The starting design is an antibody Fv that sits across the strands and loops of a secretion system C-terminal sorting domain-containing protein from Paracoccaceae.

Target: MSTVVSGVAFAGSDDTQITLESYDGTLFLVGQLDDVKNGFYLIDVEGLGVLTVDTTKVICNGSACPSSS

Starting design: VH: QVQLQESGPGLVAPSQSLSITCTVSGFSLTDALMNWVRQPPGKGLEWLGMILDDRATQYNSALKSRLSISKDNSKSQVFLKMNSLHTDDTARYYCARIDSTYFQYWGQGTTLTVSS VL: DIVLTQSPASLSASVGETVTITCRASGNIGSSVAWYQQKQGKSPQLLVYSASNLADGVPSRFSGSGSGTQYSLKINSLQPEDFGSYYCQHDFYTPYTFGGGTKLEIK

Computed backbone of the complex, before any changes:
């Protein structure tokens, strides 16, 4: 059974685009990384706006992803 | 020590607007994910929306046409506005720091009654 | 929006019993589930985050489990202070939503 995250996000620039994947591999979000703040990714997903995602619950993929500290 | 305190009008007539203020202390609003949640009498919790900053707001999709959340970091205040009130909007309104982490703080809530 | 369905809506149990409350999500929420306790007239308090992690200060008789769309809160050796309402919540991304609640009454 596959689960697909509904992501309509396409940034005008790929240099800030990331993919956030849940650790159980069942969900991901594609969007433009807006900020990383107090343990949250702020990801701008087209059609949904800026969403907040706990950094401890996802794997971040893309060149804009911060290193884990 | 962390404190959140809601203040609002108590009683409002239908079709008017609600404005509730949450005053916080013990942490910086700048970095906090702040939420509004309401609970009608005898019923469950309903998430209304959140703000992290002015570019990071999200609202309950069923209510978003009537809701506005903002904050003033320098005053340590978060604001909830709701337009076009109905009697069904009668509830206790909470502000809360609700993260997907273990840091959770809730105010005591303020009761809004919408009645002619 | 993700809909969370809690069962049972109400539950009666005796001190010392073990109870389980379930929360079913309308779609996968990546184990991003929190559980709250609310005593009558009080604000909700966090019990469990990320499906299975106990919040600070929560007694070890509480435990959370689950994955995918099915999650549970278990209370072992029920105490008089556990009477109240319990809510699940998903928080992977906004909008966050709460389950309908379970009212736990002590016999």
């Amino acid at each position: 059974m596959s689960t697909v995250v509904s992501g309509v996000a396409f940034a005008g620039s790929d240099d800030t685009q990331i993919t956030l994947e849940s650790y159980d591999g069942t969900l991901f979000l594609v969007g433009q990384l807006d900020d990383v703040k107090n343990g949250f990714y702020l990801i701008d997903v087209e059609g949904l706006g800026v969403l907040t995602v706990d950094t401890t619950k996802v794997i971040c993929n893309g060149s804009a992803c911060p290193s884990s500290s | 020590q962390v404190q959140l305190q809601e203040s609002g009008p108590g009683l409002v007539a239908p079709s008017q607007s609600l404005s509730i203020t949450c005053t916080v202390s013990g942490f910086s609003l700048t970095d906090a994910l702040m939420n509004w949640v309401r609970q009608p009498p005898g019923k469950g919790l309903e998430w209304l929306g959140m703000i992290l900053d002015d570019r990071a707001t999200q609202y309950n999709s069923a209510l978003k046409s009537r809701l506005s959340i903002s904050k003033d970091n320098s005053k340590s205040q978060v604001f909830l506005k709701m337009n076009s009130l109905h009697t069904d909007d009668t509830a206790r309104y909470y502000c809360a720091r609700i993260d997907s982490t273990y840091f959770q703080y809730w105010g005591q809530g303020t009761t809004l009654t919408v009645s002619s | 929006d993700i809909v969370l369905t809690q069962s049972p809506a109400s539950l009666s149990a005796s001190v010392g019993e073990t109870v389980t409350i379930t929360c079913r999500a309308s779609g996968n929420i990546g184990s991003s589930v929190a559980w709250y306790q609310q005593k009558q007239g009080k604000s909700p308090q966090l019990l469990v985050y990320s499906a299975s992690n106990l919040a600070d200060g929560v007694p070890s008789r509480f435990s959370g489990s689950g994955s995918g769309t099915q999650y549970s809160l278990k209370i072992n050796s029920l105490q008089p202070e556990d009477f109240g309402s319990y809510y699940c919540q998903h928080d992977f991304y906004t909008p966050y939503t709460f389950g309908g609640g379970t009212k736990l009454e002590i016999k």

Numbering is sequential along each chain. Binder residues are marked heavy or light, and the rest belong to the target. The heavy chain lies over Lys37, Asn38 and Phe40, the light chain covers Leu27, Leu29 and Leu51, and both reach Lys57 on a helix. Nothing here has been made or assayed, so all structures and outcomes are predictions.

What comes of heavy p.Asp31Asn + heavy p.Ile98Tyr + light p.Ser32Glu? Heavy Asp31 hydrogen-bonds to Asn38 through its backbone, heavy Ile98 has no steady partner, and light Ser32 rests against Lys57. The design is expected to enhance affinity and becomes the template. Heavy Asn31 stays beside Asn38, heavy Tyr98 meets Phe40 and hydrogen-bonds to Asp54 and Lys57, and light Glu32 forms a salt bridge with Lys57. Either new link to the lysine could contribute.

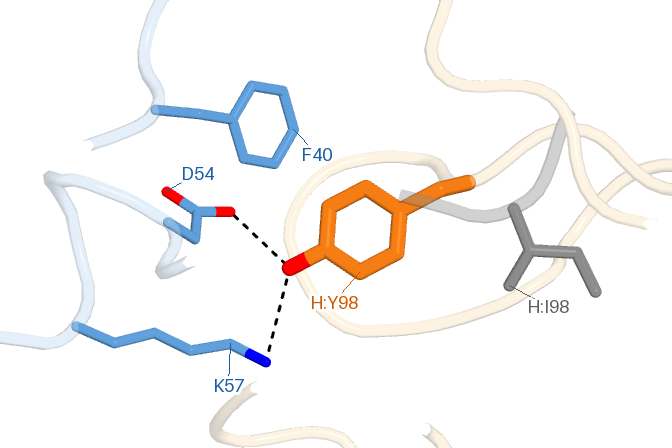
Heavy p.Ile98Tyr beside Phe40, Asp54 and Lys57, with the old side chain gray, the new one orange and the target blue. Throughout, dashed lines are the polar contacts of just the one model drawn; some don't hold up in repeat predictions, and the text doesn't count them.

How about heavy p.Leu52Asp + light p.Phe92Tyr + light p.Tyr93Thr? Heavy Leu52 touches Lys37, Asn38 and Phe40, while the light-chain rings share Leu27, Leu29 and Leu51. This is expected to hurt badly. No reliable binding mode emerges, perhaps because both chains bring more polar groups to greasy surfaces.

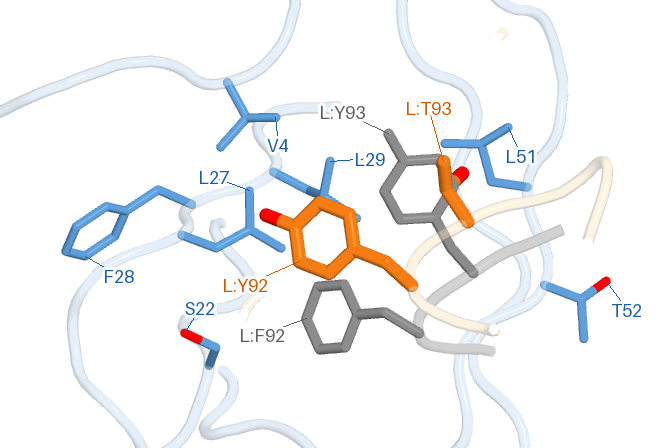
Light p.Phe92Tyr + light p.Tyr93Thr, laid onto the template's pose near Leu27, Leu29 and Leu51.

What does heavy p.Ser100Arg + light p.Gly30Ser do? Heavy Ser100 grazes Asp54 and Lys57, and light Gly30 skims the region around Asp24. Predicted affinity holds level, so the template stays. Heavy Arg100 makes a backbone hydrogen bond to Lys57. Light Ser30 bonds to Ser22 and Asp24, but light Ser31 releases Asp24, possibly offsetting the gain.

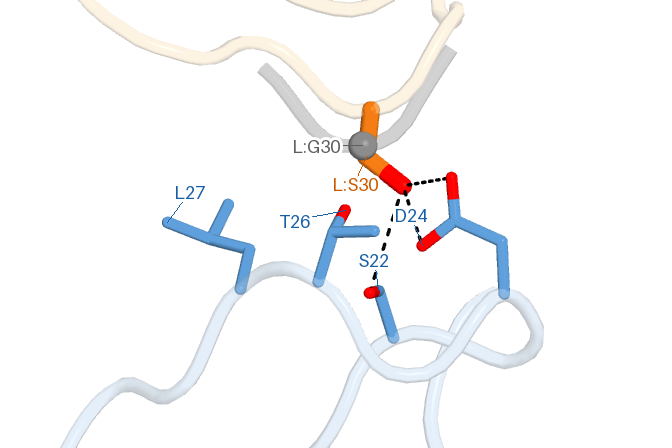
Light p.Gly30Ser with Ser22, Asp24, Thr26 and Leu27.

Where does heavy p.Asp53Tyr + heavy p.Ala56Tyr + heavy p.Thr101Trp + light p.Asn28Val lead? Heavy Asp53 pairs with Lys37, heavy Ala56 brushes Leu42, heavy Thr101 touches Lys57, and light Asn28 hydrogen-bonds to Thr26. Little difference is expected, and nothing is kept. The new rings reach Lys37, Asn38, Leu42 and Thr56, and light Val28 meets Thr3 and Leu27. Added packing may simply balance lost polar bonds.

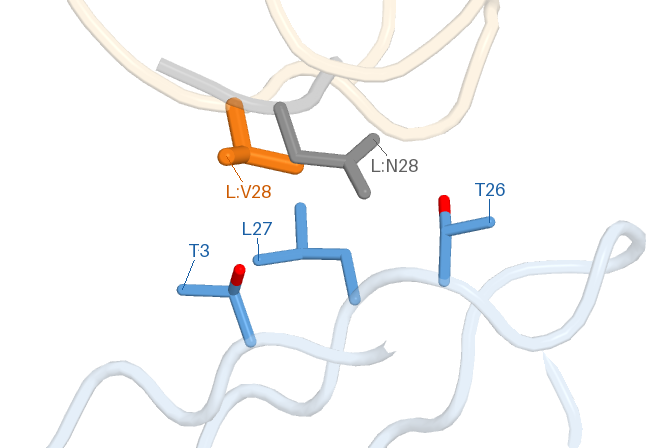
Light p.Asn28Val near Thr3, Thr26 and Leu27.

Does heavy p.Thr101Ser matter alone? The threonine leans on Lys57. The change is expected to be neutral and is set aside. Heavy Ser101 bonds to Lys57 through its backbone, so the missing methyl seems dispensable.

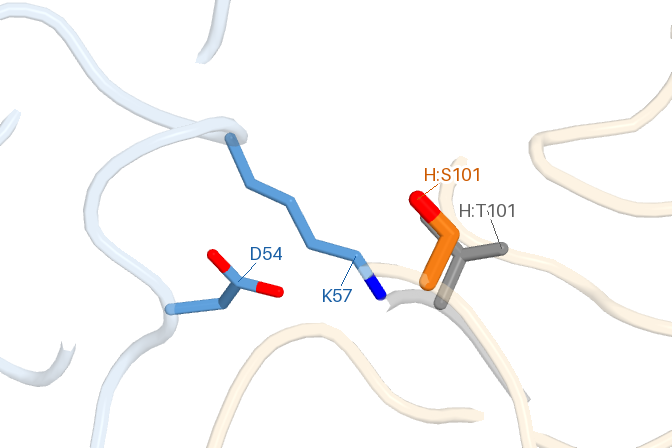
Heavy p.Thr101Ser beside Asp54 and Lys57.

What follows from heavy p.Leu33Trp + heavy p.Leu52Tyr + light p.Thr94Met? Both leucines touch Phe40, and light Thr94 hydrogen-bonds to the Thr52 backbone. Affinity is expected to stay similar, leaving the template unchanged. Heavy Trp33 bonds to the backbone of Lys37 and Asn38. Heavy Tyr52 leaves Phe40, but light Met94 reaches it while keeping the backbone pairing with Thr52, which may compensate.

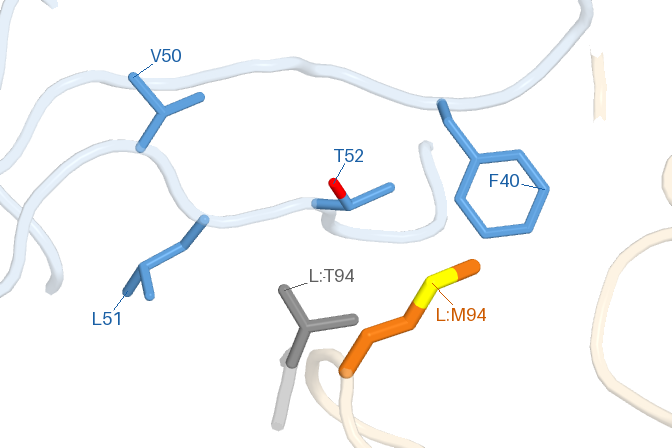
Light p.Thr94Met with Phe40, Leu51 and Thr52.

What happens with heavy p.Gln58Val? The glutamine lies against Leu51 and hydrogen-bonds to Thr52 and the Val50 backbone. This is expected to help and gives the new template. Heavy Val58 only grazes Thr52, but heavy Met50 now meets Phe40, and heavy Asn31 and heavy Leu52 gain backbone bonds to Asn38. The shorter side chain may let its neighbours settle differently.

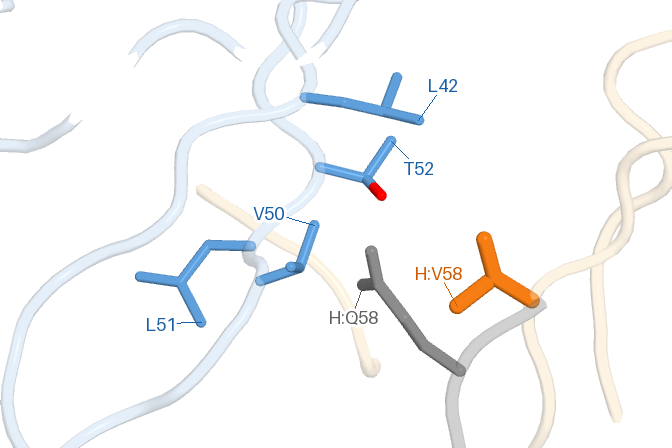
Heavy p.Gln58Val near Val50, Leu51 and Thr52.

And heavy p.Leu33Val + heavy p.Thr101Ser? The leucine touches Asn38 and Phe40, while the threonine now just brushes Lys57. The pair is expected to enhance affinity and is carried forward. Heavy Val33 keeps Phe40, heavy Ser101 skims Asp54 and Lys57, and heavy Tyr98 gains packing against Asp54. The serine's earlier neutrality hints at the valine, although that was on another template.

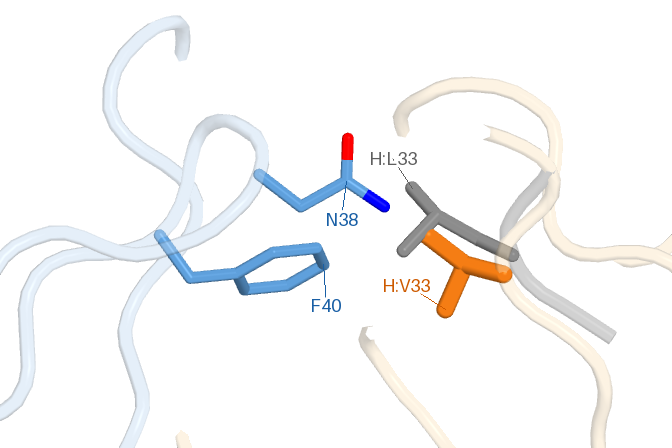
Heavy p.Leu33Val beside Asn38 and Phe40.

How does heavy p.Leu52Arg + heavy p.Ala56Gln fare? The leucine touches Phe40 and bonds to Asn38 through its backbone, and the alanine rests against Lys37. The design is expected to reduce affinity and is dropped. Both replacements make only glancing contact. Lost packing, or positive charge near Lys37, could be responsible.

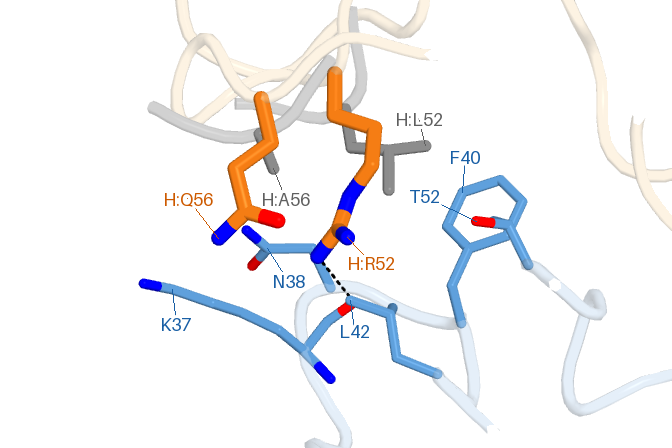
Heavy p.Leu52Arg + heavy p.Ala56Gln near Lys37, Phe40 and Leu42.

What about heavy p.Ala56Asp + light p.Asp91Trp? The alanine touches Lys37, and the aspartate holds Lys57 by a salt bridge and a backbone bond. Together they are expected to hurt, and neither is kept. Heavy Asp56 pairs with Lys37, but light Trp91 finds no steady partner and heavy Tyr98 loses its bond to Lys57. The new salt bridge apparently cannot repay the losses.

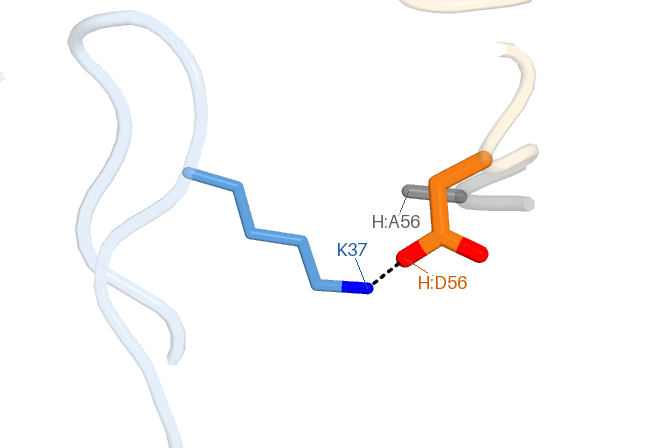
Heavy p.Ala56Asp with Lys37.

What is the effect of heavy p.Val58Ser + light p.Thr94Glu? The valine brushes Thr52, while the threonine pairs with it backbone to backbone. These changes are expected to reduce affinity, so the template stands. Heavy Ser58 loses touch. Light Glu94 still hydrogen-bonds to Thr52, but the backbone pairing disappears, a plausible cost along an exposed strand.

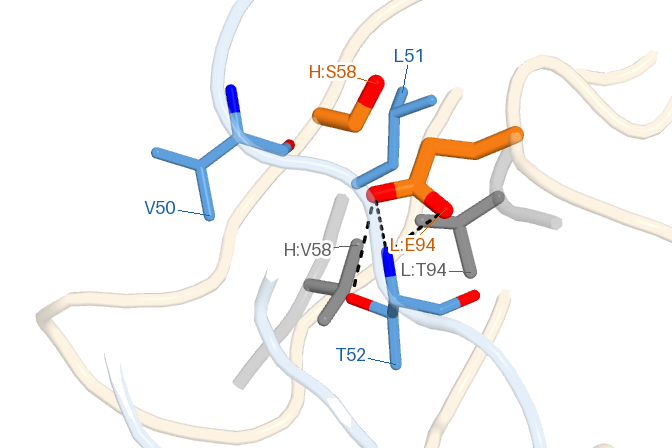
Light p.Thr94Glu + heavy p.Val58Ser near Val50, Leu51 and Thr52.

How does the target take heavy p.Ala32Arg + heavy p.Leu52Asn + light p.Glu32Asp + light p.Phe92Val? Heavy Ala32 grazes Asn38, heavy Leu52 touches Phe40, light Glu32 pairs with Lys57, and light Phe92 spans Ser22, Leu27, Leu29 and Val58. The combination is expected to hurt severely and is discarded. Light Asp32 preserves the salt bridge, but heavy Arg32 has no steady contact, heavy Asn52 trades Phe40 for polar bonds, and light Val92 retains only Leu27. Thinner hydrophobic cover on both chains may contribute.

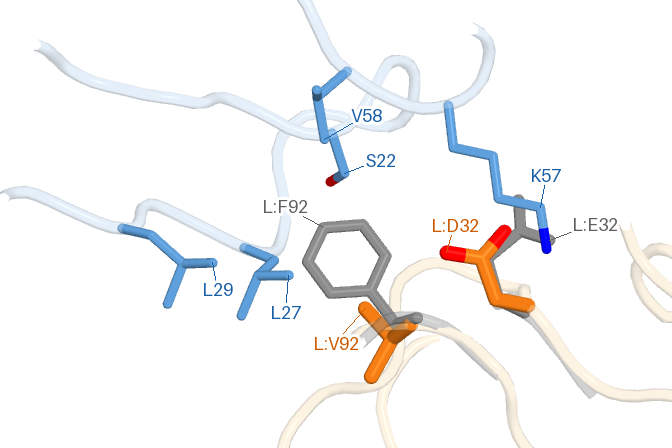
Light p.Phe92Val + light p.Glu32Asp near Leu27, Leu29 and Lys57.

What does light p.Tyr93Phe do by itself? The tyrosine lies against Leu51. No real shift is expected, and the template remains. Light Phe93 keeps that contact, suggesting the hydroxyl adds little.

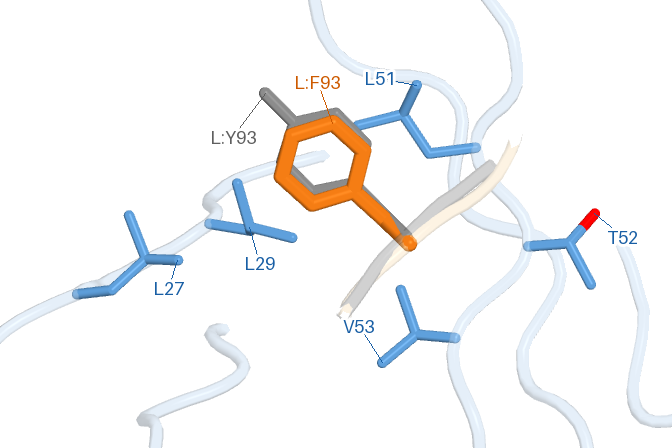
Light p.Tyr93Phe near Leu27, Leu29 and Leu51.

Where does heavy p.Leu52Phe + light p.Asn28Leu + light p.Glu32Arg land? The old residues touch Phe40, hydrogen-bond to Thr26 and pair with Lys57, respectively. The design is expected to reduce affinity sharply and is rejected. Its placement is too uncertain to read contacts from, though reversing the charge beside Lys57 is a reasonable suspect.

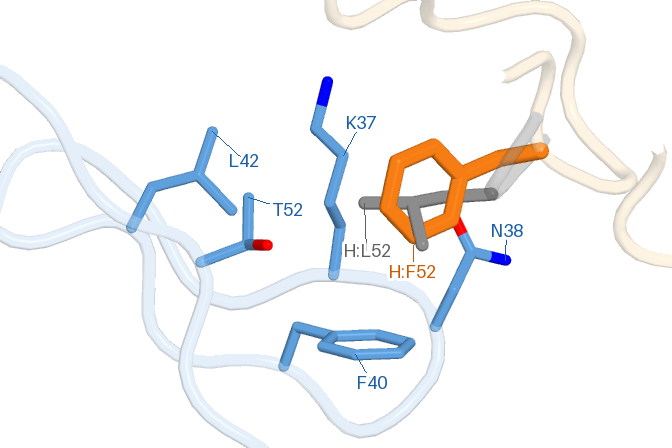
Heavy p.Leu52Phe near Lys37, Asn38 and Phe40.

What comes of heavy p.Ala32Ser + heavy p.Tyr102Arg + light p.Ser31Gly + light p.Tyr93Phe? Heavy Ala32 brushes Asn38, heavy Tyr102 has no steady partner, light Ser31 bonds to Asp24, and light Tyr93 touches Leu51. The set is expected to help and becomes the template. Light Gly31 holds Asp24 through its backbone, and the other replacements contact much as before. Nearby, heavy Ser101 gains a bond to Thr56 and heavy Leu52 reaches Thr52. Light Phe93 was neutral alone, and the contacts do not single out a cause.

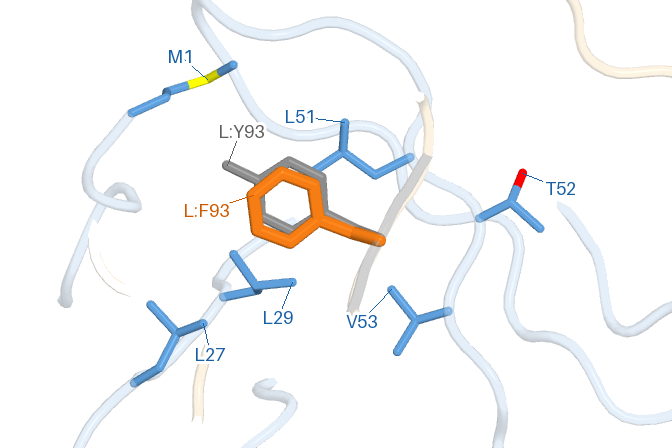
Light p.Tyr93Phe among Met1, Leu27, Leu29 and Leu51.

What happens with light p.Phe92Ile? The ring touches Ser22, Leu27, Lys57 and Val58. This change is expected to enhance affinity and joins the template. Light Ile92 touches only Leu27, but light Phe93 now spreads across Leu27 and Leu29, so the pair may fit the leucine patch better. Valine here accompanied a large predicted loss, though among other changes and beside light Tyr93.

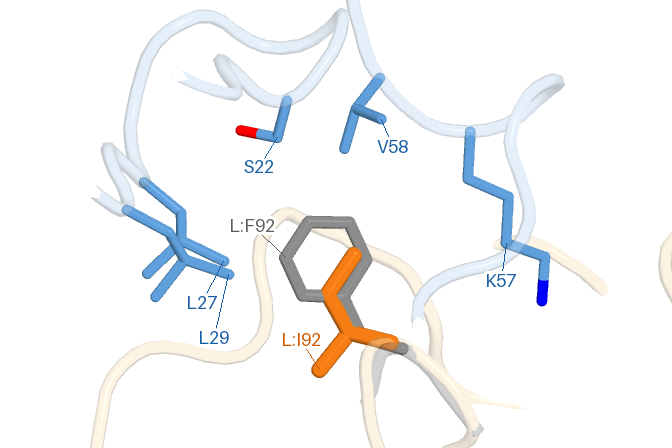
Light p.Phe92Ile with Ser22, Leu27, Leu29 and Val58.

And light p.Asn28Phe? The asparagine hydrogen-bonds to Thr26 and touches Leu27. Affinity is expected to hold steady, and the change is not kept. Light Phe28 rests against both residues, its packing perhaps replacing the hydrogen bonds.

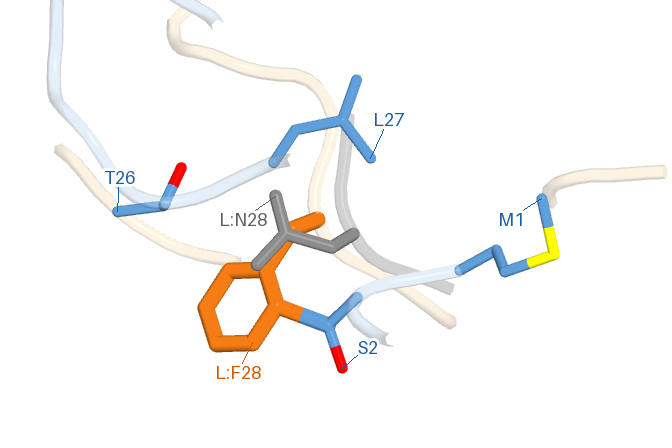
Light p.Asn28Phe near Thr26 and Leu27.

The best design is the template completed by light p.Phe92Ile. It has a confidently modelled interface and is expected to bind far better than the start.

Final design: VH: QVQLQESGPGLVAPSQSLSITCTVSGFSLTNSVMNWVRQPPGKGLEWLGMILDDRATVYNSALKSRLSISKDNSKSQVFLKMNSLHTDDTARYYCARYDSSRFQYWGQGTTLTVSS VL: DIVLTQSPASLSASVGETVTITCRASGNIGGEVAWYQQKQGKSPQLLVYSASNLADGVPSRFSGSGSGTQYSLKINSLQPEDFGSYYCQHDIFTPYTFGGGTKLEIK

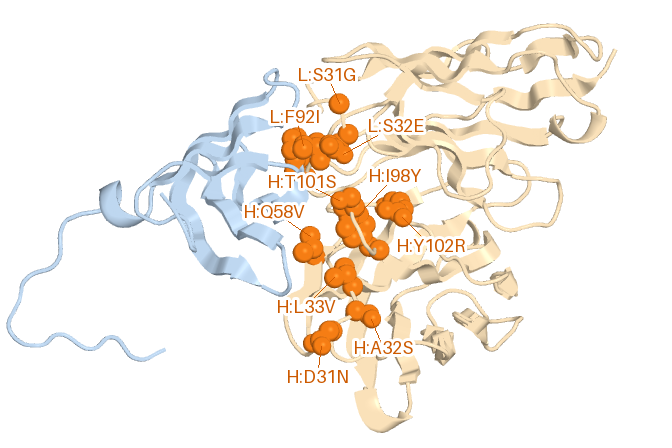
The final complex, with the target pale blue, the binder pale orange and side chains that differ from the start as orange spheres.

The predictions favor a binder that surrounds Lys57 with acids and hydrogen-bond partners: light Glu32, light Asp91 and heavy Tyr98. They favor moderate hydrophobic side chains around Phe40 and Thr52, namely heavy Val33, heavy Met50, heavy Leu52 and heavy Val58. Over Leu27, Leu29 and Leu51 they prefer branched light Ile92 beside aromatic light Phe93. Light Thr94 supplies backbone pairing with Thr52, while light 28 and heavy 101 tolerate variety.

The changes to avoid, all inferred from combined designs, are removing or reversing the acids beside Lys57, putting charged or small polar residues at heavy 52, making the cover over the leucines more polar, and breaking the backbone pairing with Thr52.